Designing a minibinder against a viral head-tail joining protein

How does a small protein hold on to a surface that offers the edge of a β-strand, some hydrophobic side chains and many charges? Water already satisfies the polar groups, so a binder has to replace the hydrogen bonds it displaces while fitting against the oily patches. That is the problem posed by our target, a head-tail joining protein from a viral metagenome.

Here is the target sequence: MIGTYLVDRITHRMDKGTDKWQEPNDTVDVTRKAFIDYGEHRIQNEMGEVVVSMAKVHMRPLTVIVKDFDTRAINTICYRDKIIFDGIEHAIMRISKSRDFSVRSMDVYVT

And here is our starting minibinder, 70 residues long: HSEDSEEVTVTINFKEGKEKKKVKATLNFTYENGKAKKVEITVEKGGKTKTATSGVDEKDIAKVLADLLQ

Co-folded model of the target and the binder:
């Protein structure tokens, strides 16, 4: 069912920081299917604070490793990454992964 | 049939060589039932665009990418 409901597309922009001259480093963007659940969600962030996200992005984890110039796996996501949709970069507030044996999924709550 | 399929696009922007020439590599993976089956690799360098199909193993991708960067 997850694949059928993933009617949206998002871009996961991996954070690579800047070099010592504050120029952008190499970039890695992963564009993929997702389901965007628009609307306010009350969540606890990693600090235990109750915050309100403006959308929840539901996606499946992918096992793609692009062995190049950075060693981080493509489906590895961290709080410094961005989720791009509707032409806007959205900051990540919480990452929740499902550990269901038969279904793997990931929910990313964004600003 | 009811197989689950997805195209995933990976876009990598990097700088190559001593002159740090800008390069854009686009890898368009085709997934079926959660497994990557093939990838189309496009390299844009110096205003030229080259494309090839590759297998999904790291060795295959590295070989095709190296060929396209020539």
């Amino acid at each position: 069912m997850i694949g059928t409901y993933l009617v949206d597309r998002i871009t996961h922009r991996m954070d690579k920081g800047t070099d010592k001259w504050q120029e952008p480093n190499d970039t890695v963007d992963v564009t993929r299917k997702a389901f965007i659940d628009y609307g306010e969600h009350r969540i606890q962030n990693e600090m235990g604070e109750v915050v309100v996200s403006m959308a929840k992005v539901h996606m499946r984890p992918l096992t793609v490793i692009v062995k190049d110039f950075d060693t981080r796996a493509i489906n590895t996501i961290c709080y410094r990454d961005k989720i791009i949709f509707d032409g806007i970069e959205h900051a990540i507030m919480r990452i929740s992964k499902s550990r269901d044996f038969s279904v793997r999924s990931m929910d990313v709550y964004v600003t | 049939h009811s197989e689950d399929s997805e195209e995933v696009t990976v876009t990598i922007n990097f700088k190559e060589g001593k002159e740090k020439k800008k390069v854009k590599a686009t890898l368009n993976f085709t997934y079926e039932n959660g497994k990557a089956k093939k990838v189309e690799i496009t390299v844009e360098k110096g205003g030229k665009t080259k494309t090839a199909t590759s297998g999904v193993d790291e060795k295959d991708i590295a070989k095709v990418l190296a060929d396209l960067l020539q």

Every structure and binding effect we discuss is computed rather than measured.

At the outset, the binder's first strand pairs with a target strand: binder Thr9, Thr11 and Asn13 make backbone hydrogen bonds to target Thr31, Asp29 and Thr27. A script chooses the substitutions, always applying them to the best design so far, the current lead.

We begin with Asn13→His + Tyr31→Ile. Asn13 hydrogen-bonds to target Thr27, while Tyr31, on the second strand, rests against target Leu62. Predicted affinity is higher, and this becomes the current lead. His13 keeps the bonds to Thr27, Ile31 grazes target Val64, and binder Phe29 gains contact with target Val66, although binder Asp4 loses its salt bridge to target Arg60. The smaller residue at 31 may let the sheet settle differently, but we cannot credit either substitution alone.

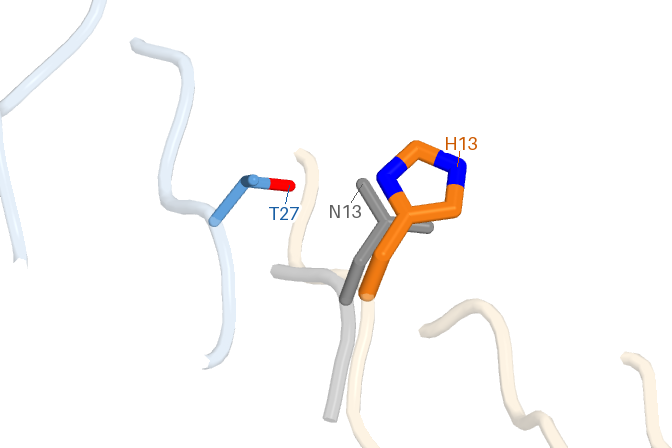
Asn13→His beside target Thr27, with the old side chain in gray, the new one in orange and the target residue in blue. Dashes in these pictures mark polar contacts in a single prediction; the description keeps to bonds found in a majority of the models.

Trial 2 is Val10→Ile + Lys15→Glu + Glu58→Arg. On the first strand, Val10 touches target Val30 and Lys15 brushes target Asp26; on the helix, Glu58 forms a salt bridge with target Lys67. The variant is predicted to bind worse. It sits in a different orientation, with Ile10 on target Val28 and neither reversed charge in lasting contact. Repulsion from Asp26 and Lys67 is a plausible contributor.

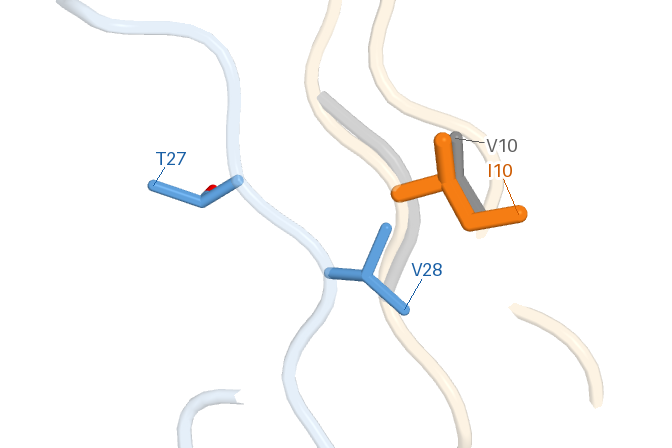
Val10→Ile with target Thr27 and Val28, the old binder superimposed on the new.

Next comes Val10→Lys + Leu65→His. Val10 lies against target Val30, and Leu65, in the helix, against target Phe69. The pair is predicted to be strongly deleterious. No reliable complex emerges, so we can only infer that these hydrophobic contacts tolerate charged or polar replacements poorly.

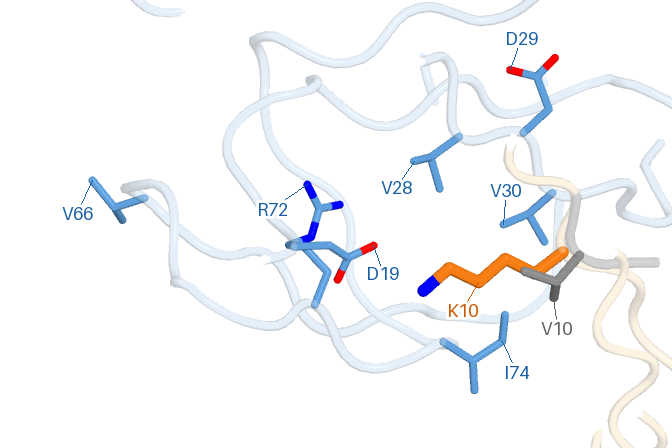
Val10→Lys among target residues including Val28, Val30 and Val66.

Trial 4 combines Lys15→Leu + Glu58→Arg + Ala62→Ser. Glu58 pairs with target Lys67, while Lys15 and Ala62 just reach target Asp26 and Asp68. Predicted affinity is much lower, and the binder's placement is uncertain. Arginine at 58 has now appeared in two setbacks, consistent with repulsion from Lys67, though never on its own.

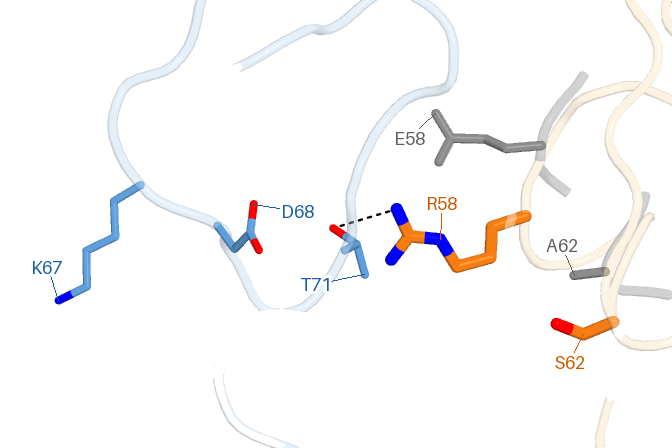
Glu58→Arg + Ala62→Ser near target Lys67, Asp68 and Thr71.

In trial 5 we have Ser5→Asp + Phe14→Tyr. Ser5, in the opening loop, has no regular partner; Phe14, on the first strand, touches target Asp26 and Phe69. The combination is predicted to be beneficial, and both substitutions are carried forward. Asp5 makes a backbone hydrogen bond to target Lys33, and Tyr14 stays on Phe69. The added bond may help secure that end of the paired strands.

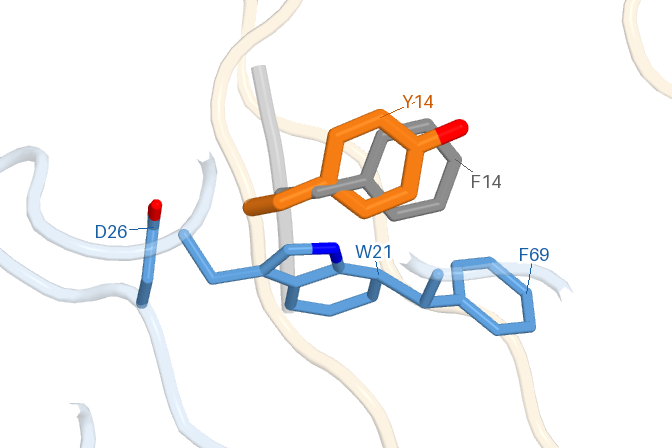
Phe14→Tyr with target Trp21, Asp26 and Phe69.

Trial 6 brings Thr11→Ile + His13→Asn + Lys20→Asn. Thr11 and His13 pair with target Asp29 and Thr27, and Lys20 reaches from a loop to form a salt bridge with target Glu23. This design is predicted to bind far worse. Strand pairing survives at 11 and 13, but the salt bridge disappears, the binder shifts, and its Val8 and Phe29 leave target Leu62 and Val64. Backbone pairing alone seems insufficient to hold the side chains in place.

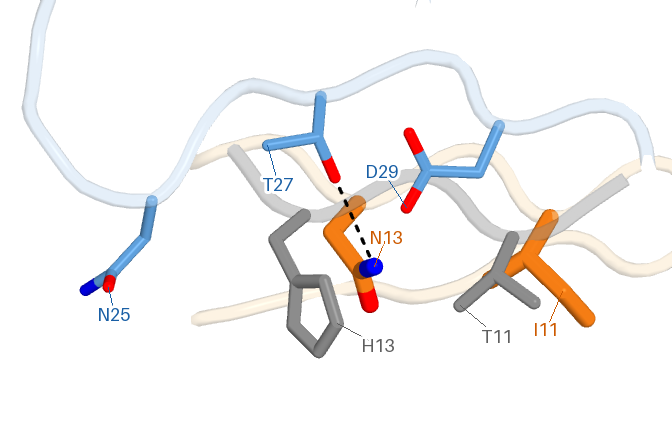
Thr11→Ile + His13→Asn opposite target Asn25, Thr27 and Asp29.

Now consider Tyr14→His + Lys20→Leu. Tyr14 leans on target Phe69, and Lys20 pairs with target Glu23. The changes are predicted to be very harmful, leaving no dependable structure to inspect. Leucine cannot form the salt bridge, and histidine may cover Phe69 less well; either could matter.

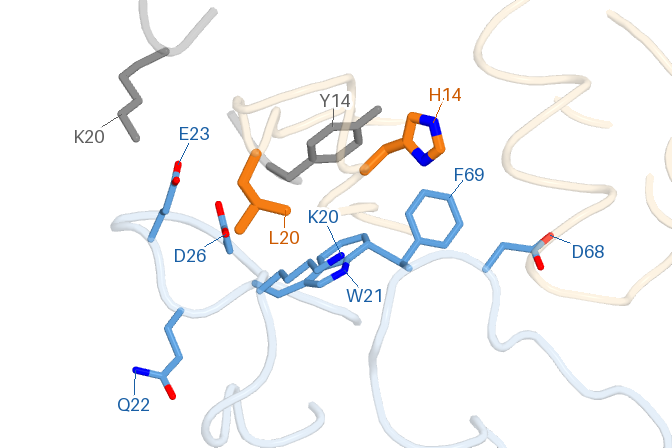
Tyr14→His + Lys20→Leu overlaid on the earlier complex, with target residues including Glu23, Asp26 and Phe69.

Trial 8 is Glu3→Lys + His13→Thr. Glu3, in the opening loop, skims target Met1, Lys33 and Arg60, while His13 bonds to target Thr27. The result is predicted to be neutral, so the current lead stays. Lys3 grazes Lys33, and Thr13 retains only the backbone pairing. Notice that binder Lys20 also loses its salt bridge to target Glu23, which suggests that this loss alone does not explain the previous two results.

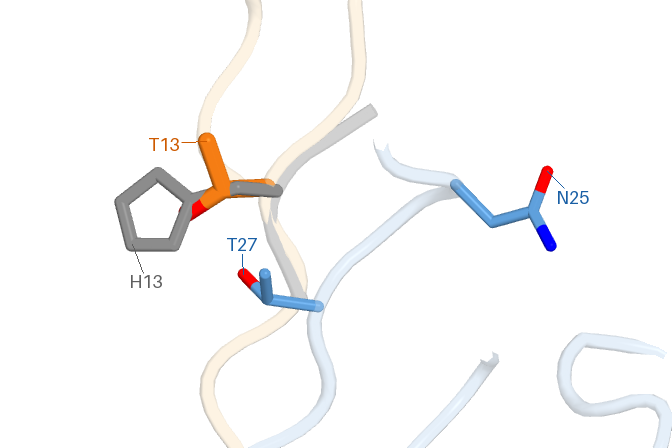
His13→Thr beside target Asn25 and Thr27.

Trial 9 moves to the helix with Glu58→Asp + Ala62→Lys. In the current lead, Glu58 only brushes target Ile65, Lys67 and Asp68, and Ala62 also lightly touches Asp68. Predicted affinity is about the same, and neither substitution is kept. Lys62 forms a salt bridge with Asp68, but Asp58 puts a negative charge near that same residue, so the effects may cancel.

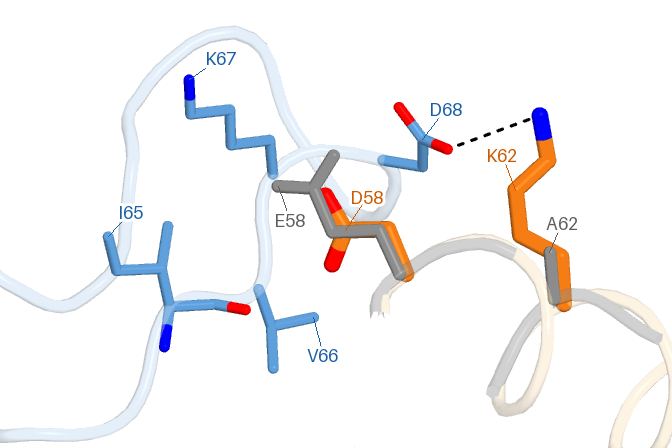
Glu58→Asp + Ala62→Lys facing target Ile65, Val66, Lys67 and Asp68.

Trial 10 makes Glu6→Asp + Thr11→Val + Phe29→Lys. Glu6, on the first strand, lies against target Lys33 and bonds to its backbone; Thr11 pairs with target Asp29; Phe29 covers target Val64 and Val66. The set is predicted to be highly deleterious. Val11 keeps the backbone bond, but the binder shifts, and neither Asp6 nor Lys29 holds a contact. Aspartate may be too short to reach, and lysine is probably a poor partner for the valines.

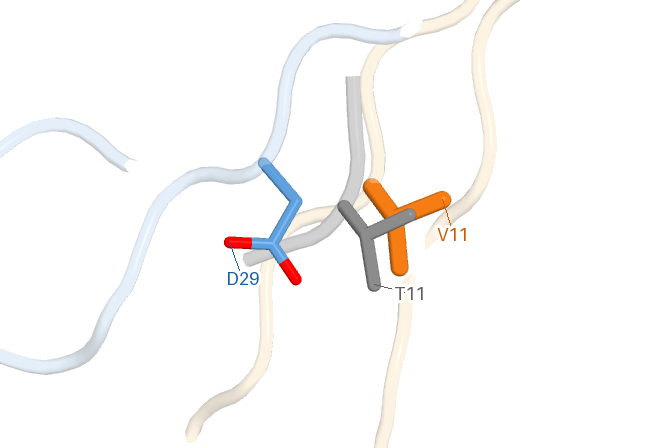
Thr11→Val opposite target Asp29.

Then we have Thr11→Met + Phe29→Met + Ala36→Tyr. Thr11 and Phe29 start with those same contacts, while Ala36, on the third strand, grazes target Thr63 and Val64. Predicted affinity is lower. Met11 preserves the pairing, Tyr36 bonds to the backbone of Thr63, and binder Glu6 gains a salt bridge to target Arg32, but Met29 reaches Val64 without Val66. Losing the broad aromatic ring may outweigh the polar gains.

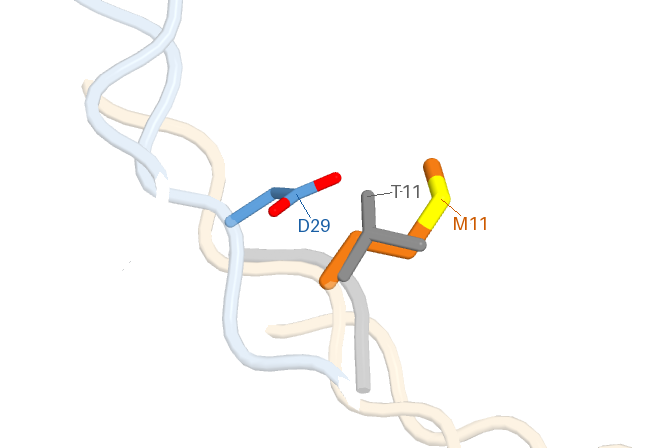
Thr11→Met opposite target Asp29.

Trial 12 alters two loops through Glu3→Lys + Lys20→Pro. Glu3 has glancing contacts with target Met1, Lys33 and Arg60, and Lys20 pairs with target Glu23. The variant is predicted to bind much worse. Neither new residue engages the target, and the binder shifts, its Glu6 trading the bond to Lys33 for salt bridges to target Arg32 and Arg60. Because Glu3→Lys was tolerated in trial 8, suspicion falls on proline, which may distort its loop.

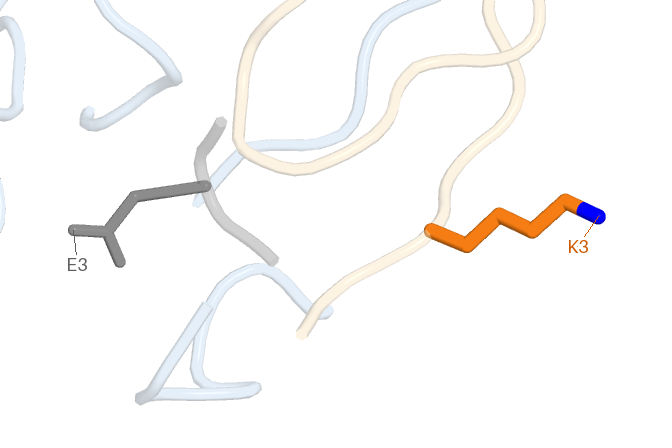
Glu3→Lys, with no target residue near enough to be drawn.

Trial 13 applies Val8→Leu + Tyr14→Gln + Glu16→Leu, all on the first strand. Val8 touches target Arg32 and Leu62, Tyr14 touches target Phe69, and Glu16 has no stable partner. Together they are predicted to be helpful, and the variant becomes the current lead. Leu8 lies against target Val30 and Arg32, and Leu16 against Phe69. Gln14 fits among target Asp26, Asp68 and Phe69, hydrogen-bonding to target Asp70 and the backbone of Phe69. One reading is a division of labor: leucine covers the ring, while glutamine satisfies the polar groups around it.

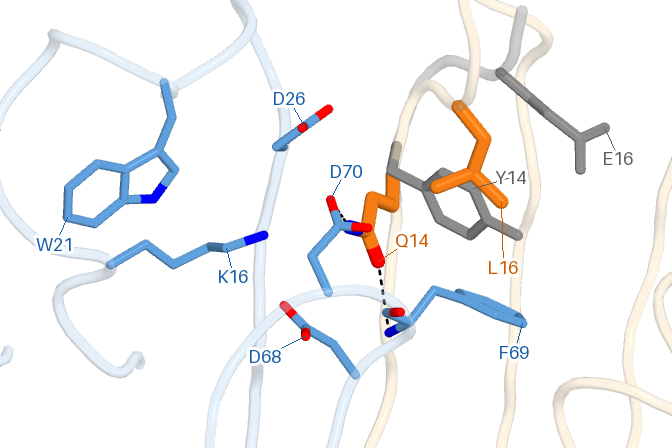
Tyr14→Gln + Glu16→Leu with target residues including Asp26, Asp68, Phe69 and Asp70.

Next is Glu6→Tyr + Ile12→Tyr. Glu6 now forms a salt bridge with target Arg32 as well as bonding to Lys33, and Ile12, mid-strand, sits against target Val28 and Asp68. Predicted affinity is far lower, with no trustworthy arrangement of the two chains. Tyrosine removes the charge at 6 and may be too bulky at 12.

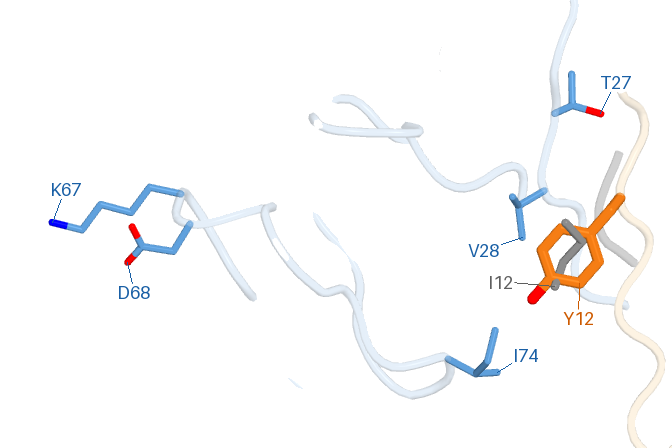
Ile12→Tyr amid target residues including Val28, Lys67 and Asp68.

Trial 15 introduces Leu8→Tyr + Phe29→Tyr + Leu69→Tyr. Leu8 contacts target Val30 and Arg32, Phe29 contacts target Val64, and the helix residue Leu69 meets target Phe69. These substitutions are predicted to be severely harmful. The complex is too uncertain for us to read contacts, but larger side chains could crowd the interface or bury unpaired hydroxyl groups.

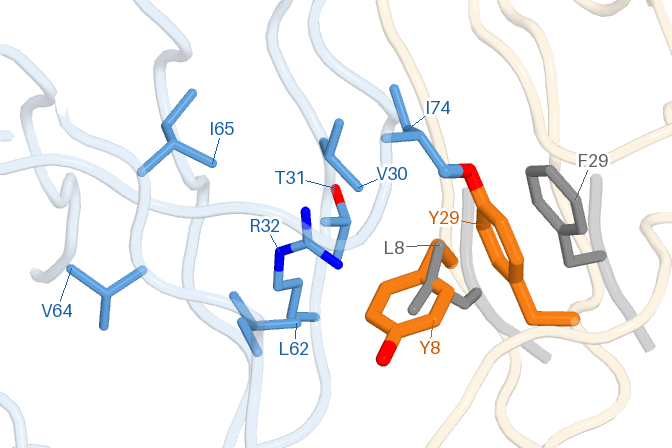
Leu8→Tyr + Phe29→Tyr with target residues including Val30, Arg32, Leu62 and Val64.

In trial 16, the substitutions are Gln14→Tyr + Ile31→Phe. Gln14 hydrogen-bonds to target Phe69 and Asp70, and Ile31 rests on target Val64. The design is predicted to bind far worse. Tyr14 touches target Asp68 without those bonds, Phe31 finds no lasting contact, and binder Glu6 loses its bonds to target Arg32 and Lys33. Tyrosine at 14 belonged to an earlier lead, so its fit may depend on neighbors such as Leu16, or much of the cost may lie with Phe31.

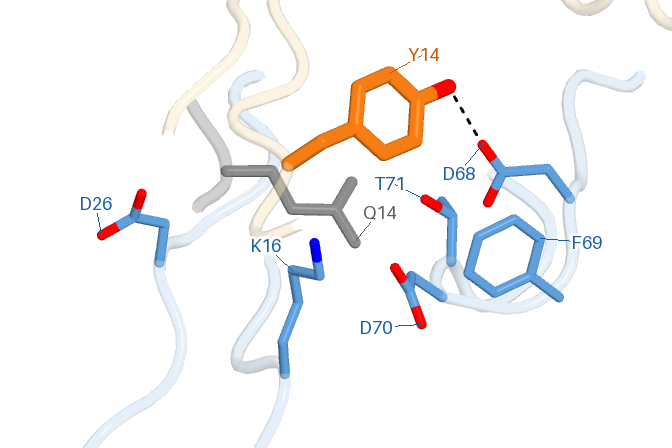
Gln14→Tyr with target residues including Asp68, Phe69 and Asp70.

Trial 17 is Glu7→Gln + Gln14→Glu + Leu69→Phe. Glu7, on the first strand, brushes target Arg9; Gln14 sits among target Asp26, Asp68, Phe69 and Asp70; Leu69 also touches Phe69. Predicted affinity is much lower. The binder shifts, and although Gln7 pairs with the backbone of target Thr31, neither of the other new residues keeps a contact. Glutamate has nearly the shape of glutamine, but the surrounding aspartates probably repel it.

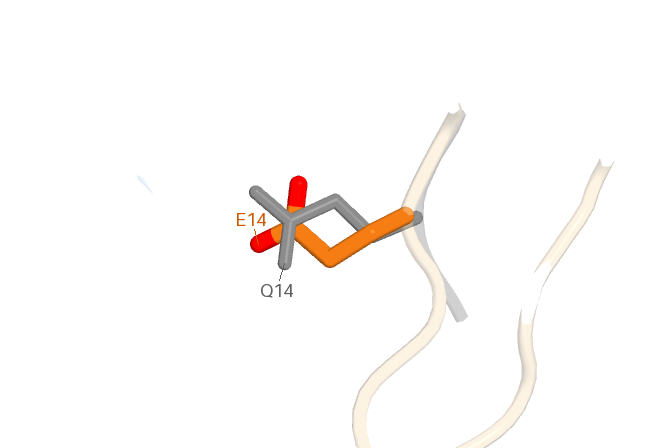
Gln14→Glu, the old binder superimposed on the new, with no target residue close enough to show.

The best design overall is therefore that of trial 13, predicted to bind far better than the start. It carries Ser5→Asp + Val8→Leu + Asn13→His + Phe14→Gln + Glu16→Leu + Tyr31→Ile.

Here is its sequence: HSEDDEELTVTIHQKLGKEKKKVKATLNFTIENGKAKKVEITVEKGGKTKTATSGVDEKDIAKVLADLLQ

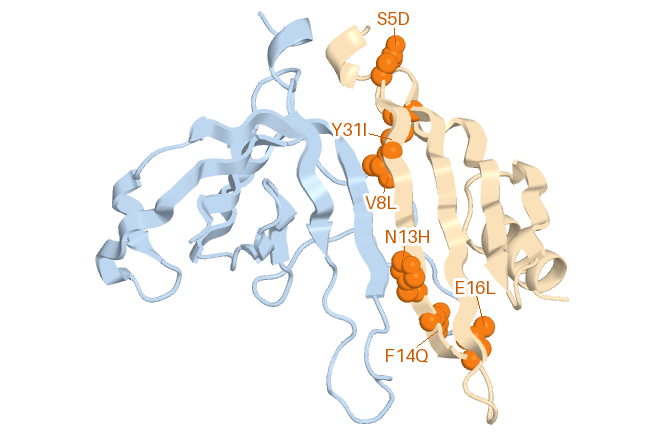
The whole final complex, with the target in pale blue, the binder in pale orange and side chains that differ from the start as orange spheres.

So what does this target want, bearing in mind that the substitutions always came in groups? The predictions favor a binder strand whose positions 9, 11 and 13 pair with the target backbone. Alongside it, they favor aliphatic residues at 8, 10 and 12, phenylalanine at 29 and isoleucine at 31, covering target Val28, Val30, Val64 and Val66. Around target Phe69, they favor leucines at binder positions 16, 65 and 69, with a neutral, hydrogen-bonding glutamine at 14. Acidic residues at 4 through 6 suit the region of target Arg32, Lys33 and Arg60.

The predictions disfavor combinations that put charges or larger aromatic rings into the hydrophobic positions, an acid at 14, arginine at 58 or proline at 20. They favor keeping the strand pairing and the close hydrophobic fit together, since an extra salt bridge did not by itself ensure higher predicted affinity.